# Minibinder design against an Enterococcus HNH endonuclease motif protein

A lone tyrosine, the only one in the target sequence, sits near the start of a helix that runs toward the C-terminus. The target is an HNH endonuclease signature motif containing protein from Enterococcus, and the sequence used may be just one domain of it.

Target sequence: MDRRGGWNRGKKTGPRKTENRNSLPIGSETVFRGVIHIKTKRGKWEPKHRWLWEQECGPIPDKHIVVFRDGDKNNVVIENLMLVTRHELAILNKKKMLDVPNQYRETAILTGKIMAKSLERGKEIGL

The starting design is a 65-residue minibinder with three helices: SEKPEKFIELLEKMLEKNSFSEGDVEAFFEKIKEYYPKMTPEQKAKLLKIVSEMLKRIFEEEEKQ

Predicted starting complex, target first:
């Protein structure tokens, strides 16, 4: 009966509820669990990389997450951000494709996207 | 002991095929992990471009009819 503790389950250990929206100005930044968060509007803290994506590219589609191309969670610039689907992320994790040096992390992510599509199409085409 | 050029050629051939099985991609990913320490900066950049182009072509094929 072992749960894998050791990573977040969201709300229980997420950013604290805002104290009062007046305690810090909009645009303030903090680090929570190694991820930079920004105060975006009245009493709301968001992961800065997700907020930045939305400013530059529009809403994040359902079942997508924003990841860092180089694996550096502090390098929050739009050029270092990309979308992956939850399905692609599951493949990346199952195949341990992110166990690579940072310079190859983007290549690994893209390869995982290819693998997800090839798996679906390979099954259909004649495996 | 160092054959990143041959590996890159294999990826280029894979790109020309426009068809990638899960086994093909997994095998090349294992080679990426093996060859990375031996690649020049130019080879690393080329690898990224090849993989990016593979992905782009897969999406383009999916959108065609």

Every structure and outcome here is computed rather than measured, so each effect on binding is at best a model's plausible guess. Each round mutates the incumbent, meaning the best design so far, and is compared with it. Mutations always refer to binder residues.

## The faces of binder helices 2 and 3

Round 1 tries V25I+I58L, and the variant ranks lower than the starting design. Both swaps are conservative, adding a methyl group in helix 2 and moving a side-chain branch in helix 3. Neither the start nor the variant can be placed reliably on the target, so there are no dependable contacts to explain the result.

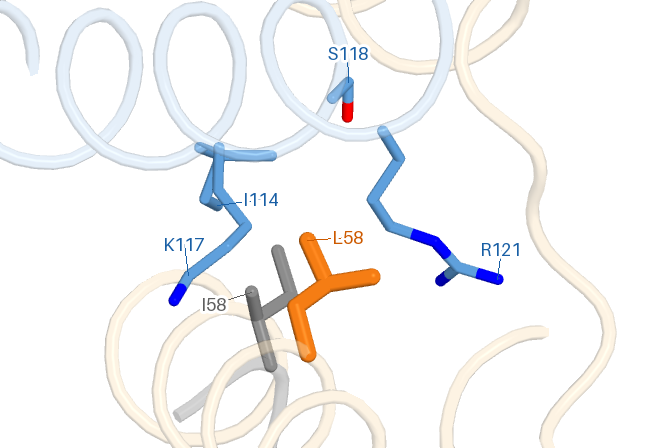
I58L, with the old side chain in gray, the new one in orange, and target residues I114, K117, S118 and R121 in blue. The close-ups each come from a single predicted structure, whose polar contacts are dashed; the text counts only contacts that most of the models share.

Round 2 makes F29H, and predicted affinity decreases. A hydrophobic ring in helix 2 becomes a smaller, polar one. The loss of nonpolar surface may matter, but the binding mode is uncertain both before and after.

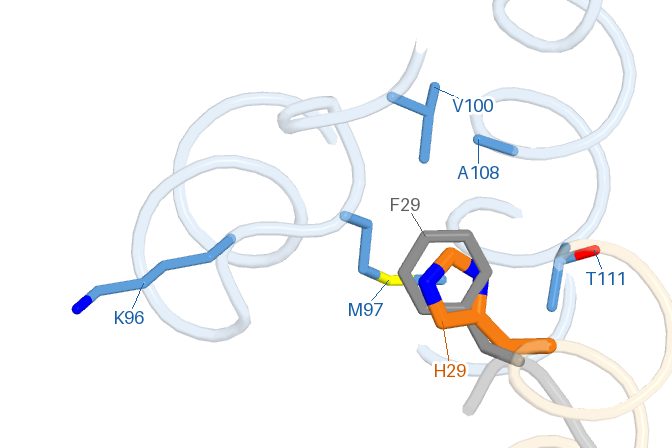
F29H with target residues K96, M97, V100, A108 and T111.

In round 3, E22Y+K44M ranks lower. An acid in helix 2 becomes aromatic, and a lysine in helix 3 becomes nonpolar. The complex is still poorly defined, and the effects of the two mutations cannot be separated.

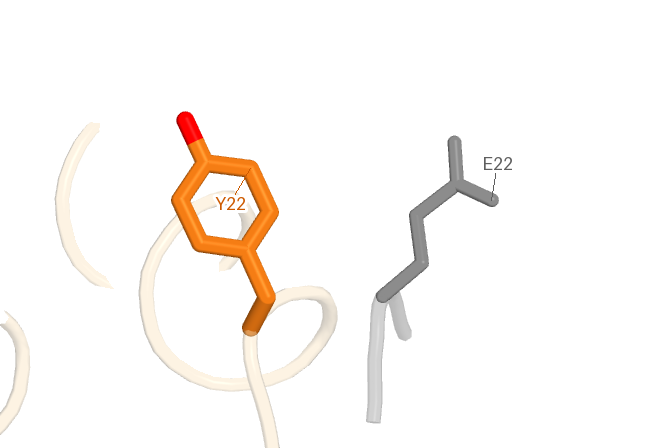
E22Y, with the old binder laid onto the new pose and no target residue near enough to draw.

Round 4 tests E26L, which decreases predicted affinity. Leucine replaces a negative charge on helix 2 with a hydrophobic group, but the binder still finds no clear seat on the target.

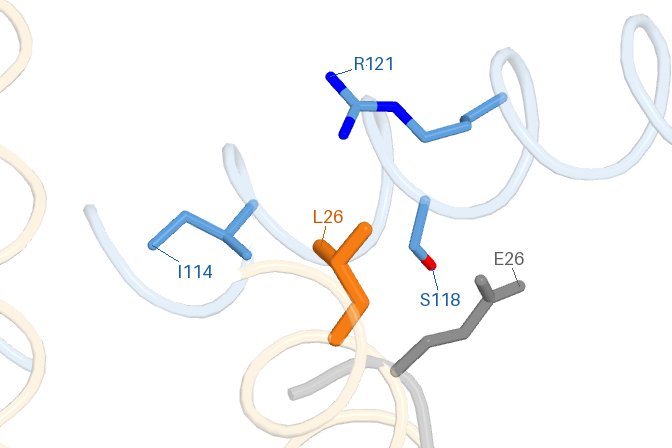
E26L with target residues I114, S118 and R121, the old binder laid onto the new pose.

Round 5 brings I32N+S52A, and the pair ranks lower. Helix 2 trades a hydrophobic residue for a polar one less suited to helices, while helix 3 loses a hydroxyl. Without a trustworthy interface, the cause stays open.

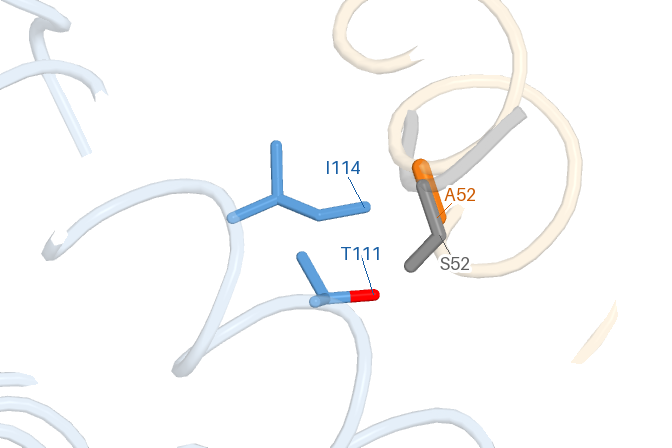
S52A with target residues T111 and I114, the old binder laid onto the new pose.

With L55I in round 6, predicted affinity decreases. This helix 3 side chain keeps its size but now branches closer to the backbone. The docking remains too uncertain to interpret, and the starting design is still the incumbent.

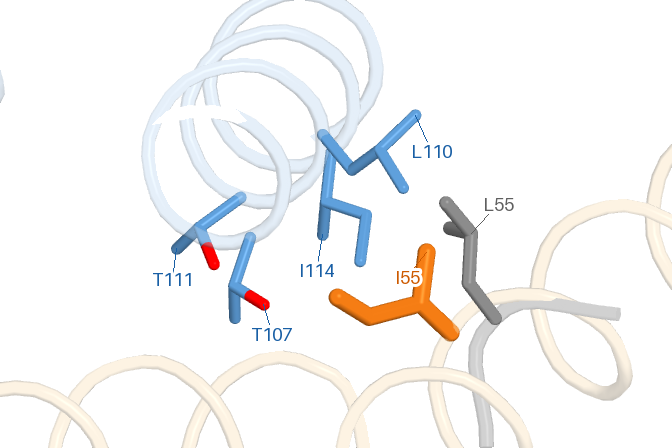
L55I with target residues T107, L110, T111 and I114, the old binder laid onto the new pose.

## Target Y104 and the helix turns that follow

Round 7 introduces Y36H+K44R, and predicted affinity increases sharply. The previously ill-defined complex now has a clear arrangement. Binder H36, in helix 2, rests against target P101 and Y104 and makes a backbone hydrogen bond to Y104. Binder R44, in helix 3, lies against target Q103 and Y104.

Both new residues therefore meet the same tyrosine. Histidine's compact ring and arginine's flat guanidinium group are both good partners for an aromatic side chain, which may be what fixes the binder in place. This round cannot divide the credit, and both mutations carry forward in the new incumbent.

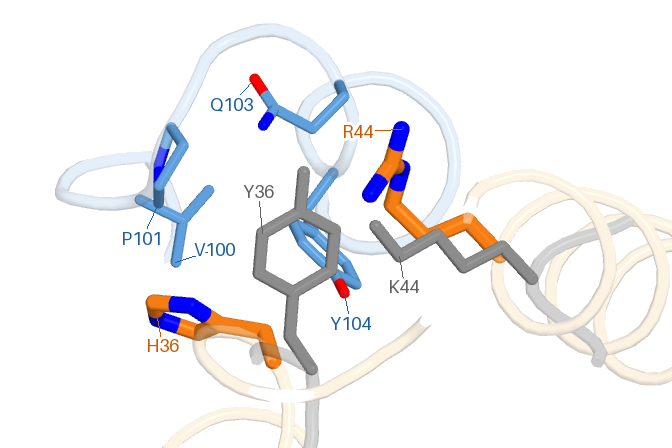
Y36H+K44R with target residues V100, P101, Q103 and Y104.

In round 8, L48F+V51L ranks far lower. In the incumbent's helix 3, L48 touches target E106 and T107, and V51 touches target L110. With both enlarged, the binder no longer docks convincingly. Crowding between the two helices is a plausible cause, though either mutation could be responsible.

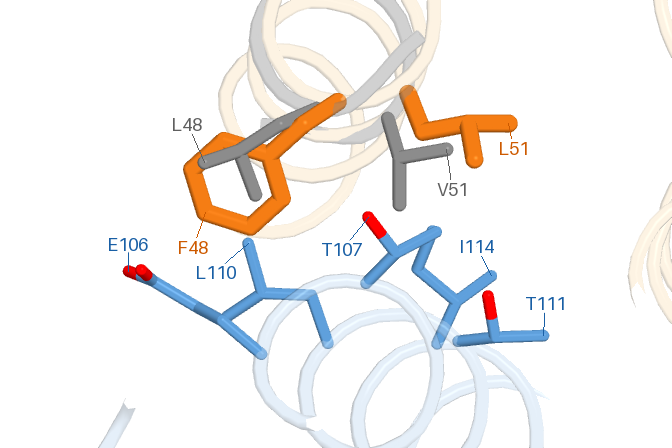
L48F+V51L laid onto the earlier design's pose, with target residues E106, T107, L110, T111 and I114.

## Along the target helix and the loop beside it

Round 9 makes F29L, and predicted affinity decreases. Binder F29 spans target M97 in the loop and A108, T111 and M115 in the helix, whereas leucine keeps only M97. Elsewhere, binder I58 gains a backbone hydrogen bond to target R121. Leucine seems too short to bridge loop and helix, even though it is hydrophobic.

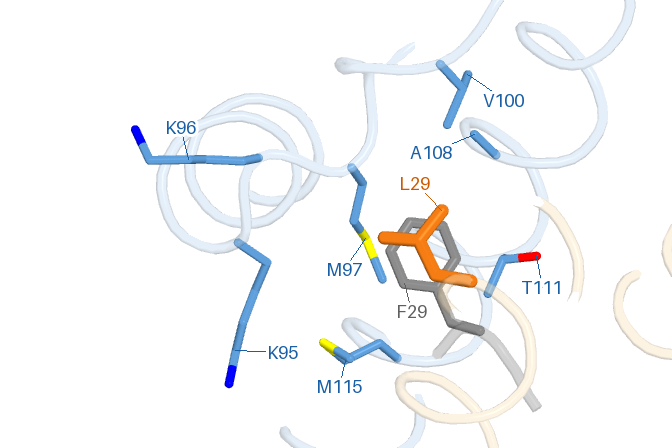
F29L with target residues including M97, A108, T111 and M115.

Round 10 tests E22D+R44A, which ranks far lower. In the incumbent, binder E22 only grazes target S118 and L119, while R44 leans on target Q103 and Y104. Shortening both leaves the binder's position in doubt. The lost arginine is the likelier cause, given its closer contact, but the pair does not isolate it.

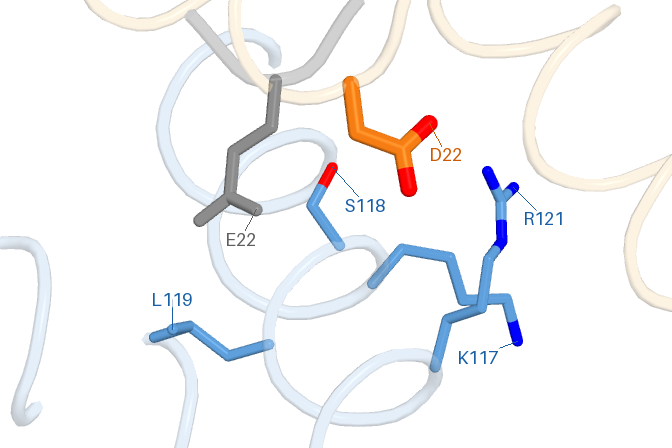
E22D laid onto the earlier design's pose, with target residues K117, S118, L119 and R121.

With L48K+E62L in round 11, predicted affinity decreases steeply. In helix 3, a charge replaces the leucine that meets target E106 and T107, and a leucine replaces the glutamate that forms a salt bridge with target K117. No reliable complex remains. Disturbed packing, the missing charge pair or both could account for that.

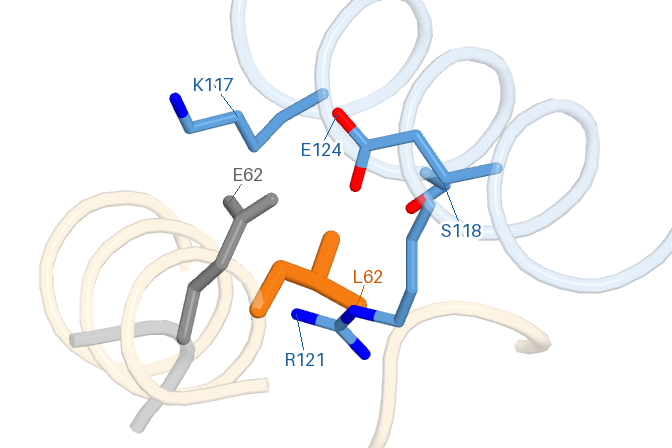
E62L laid onto the earlier design's pose, with target residues K117, S118, R121 and E124.

Round 12 tries V51S, and the variant ranks far lower. Serine touches target L110 just as valine does, so the contacts alone do not explain the drop. A small hydroxyl side chain is probably a poor partner for leucine, offering less nonpolar surface and costing more to remove from water.

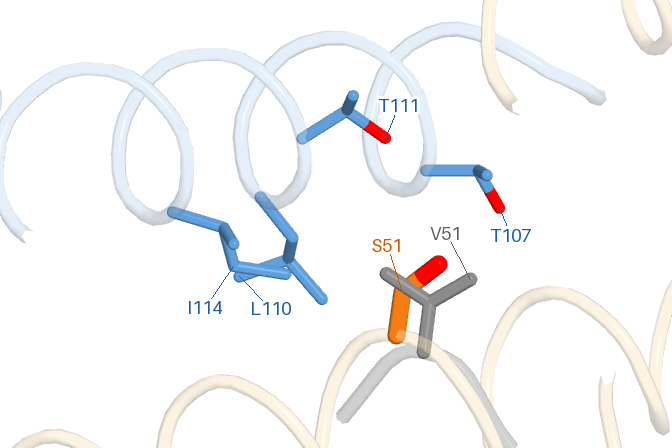
V51S with target residues T107, L110, T111 and I114.

In round 13, R44Y greatly decreases predicted affinity. Arginine's contacts with target Q103 and Y104 give way to an uncertain binding mode. This single mutation shows that the modelled interface is sensitive to position 44. A rigid ring may be unable to follow the path of arginine's long, flexible chain, and it also lacks the charge.

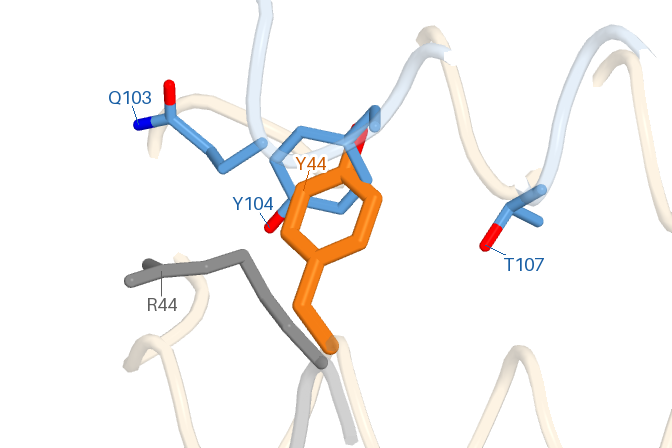
R44Y laid onto the earlier design's pose, with target residues Q103, Y104 and T107.

Round 14 makes F29M, and the variant ranks far higher. Methionine keeps phenylalanine's contacts with target M97, T111 and M115, gives up A108 and adds K95. Around it, binder F20 gains packing against target I125, binder E22 against target L119, and binder I32 against target M97. Binder E26 parts from target M115.

A reasonable inference is that position 29 suits a long, flexible, nonpolar side chain. Methionine reaches farther than leucine, adapts more easily than phenylalanine and avoids histidine's polarity. F29M joins Y36H+K44R in the incumbent.

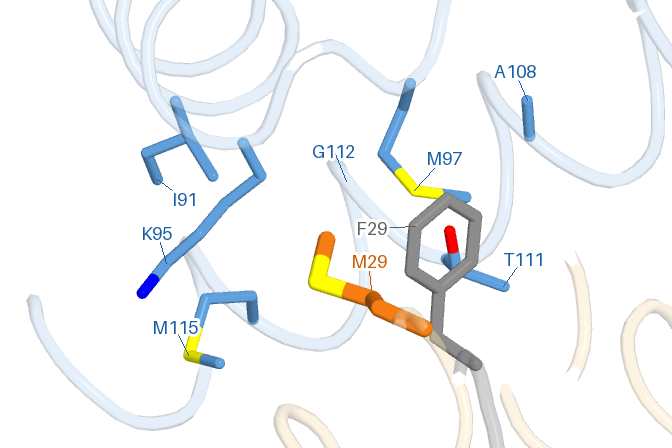
F29M with target residues including K95, M97, A108, T111 and M115.

## The C-terminal end of the target helix

Round 15 tests F20Y, and predicted affinity increases. In the binder loop before helix 2, F20 lies against target I125, and their backbones share a hydrogen bond. Y20 instead makes a backbone hydrogen bond to target S118. Binder S19 now meets target R121, and binder E22 gains a salt bridge with target K95 and a backbone hydrogen bond to S118. In exchange, binder V25 leaves target I114, and binder E26 and M29 lose their packing against K95.

The benefit seems to come from a local shift toward polar contacts, and it cannot be assigned to a bond made by the new hydroxyl. F20Y carries forward.

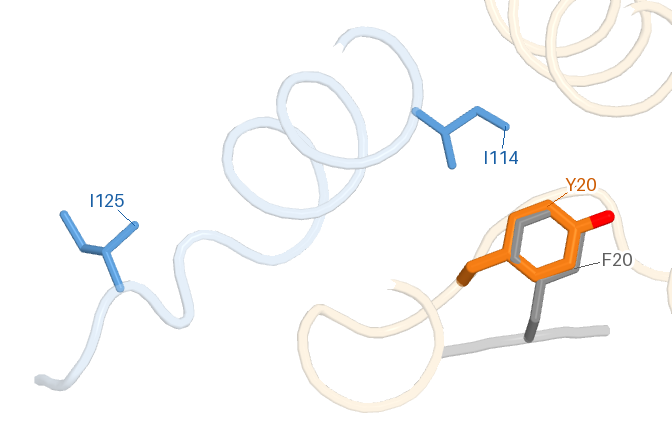
F20Y with target residues I114 and I125.

In round 16, E62R ranks far lower. Binder E62, late in helix 3, lies against target K117 and forms a salt bridge with it, but it also sits near the like charge of target E120. Arginine could in principle pair with E120, yet the variant has no dependable placement. This suggests that attraction to K117 outweighs any repulsion from E120.

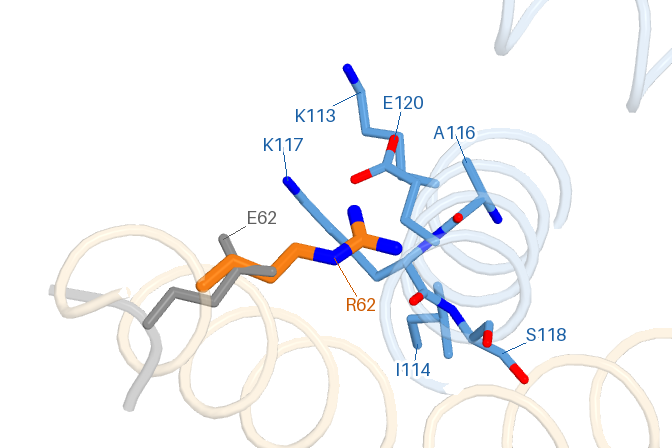
E62R laid onto the earlier design's pose, with target residues including K113, K117 and E120.

Round 17 tries E22W, and predicted affinity decreases sharply. Binder E22 has a salt bridge with target K95, contacts with M115 and L119, and a backbone hydrogen bond to S118. Tryptophan merely rests against S118, and binder S19 loses touch with target R121. The bulky, neutral ring apparently cannot replace that network.

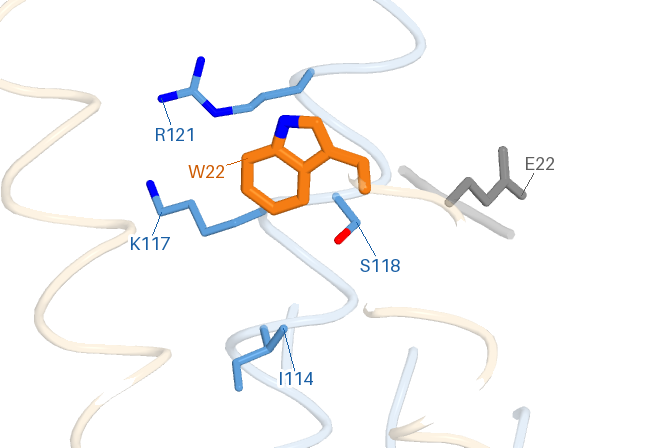
E22W with target residues I114, K117, S118 and R121, the old binder laid onto the new pose.

## The whole interface

The best design overall is the incumbent from round 15, which carries F20Y+F29M+Y36H+K44R. It ranks far higher than the start, and its interface is predicted with confidence.

Final sequence: SEKPEKFIELLEKMLEKNSYSEGDVEAFMEKIKEYHPKMTPEQRAKLLKIVSEMLKRIFEEEEKQ

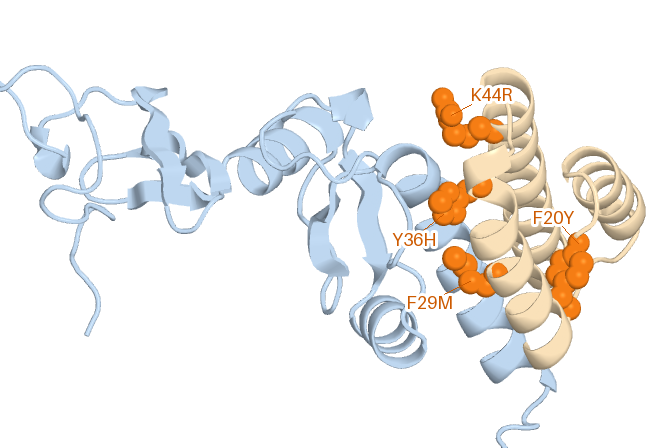
The final complex, with the target in pale blue, the binder in pale orange, and side chains that differ from the start as orange spheres.

The predictions favor a binder that lays two helices along the target helix and holds it at both ends. At one end, binder H36, M39, R44 and L47 gather around target Y104. Histidine at 36 and arginine at 44 are favored as a pair, and tyrosine is a poor substitute at 44.

In the middle, they favor nonpolar side chains of well-matched size. Binder M29 links target M97 and T111, and methionine ranks above the other residues tried there. Binder V51 covers target L110, with binder L48 beside it against target E106 and T107. Binder V25, F28, M54, L55 and I58 continue this surface over target T111, I114 and M115, although none is varied in a well-defined complex.

At the other end, they favor tyrosine at binder position 20 and acids facing the target's lysines: binder E22 and E26 with K95, and binder E62 with K117. The single changes to avoid are a shorter or polar residue at 29, serine at 51, tyrosine at 44, tryptophan at 22 and a charge reversal at 62. Enlarging 48 and 51 together, shortening 22 and 44 together, or adding a charge at 48 while removing the one at 62 also greatly decreases predicted affinity.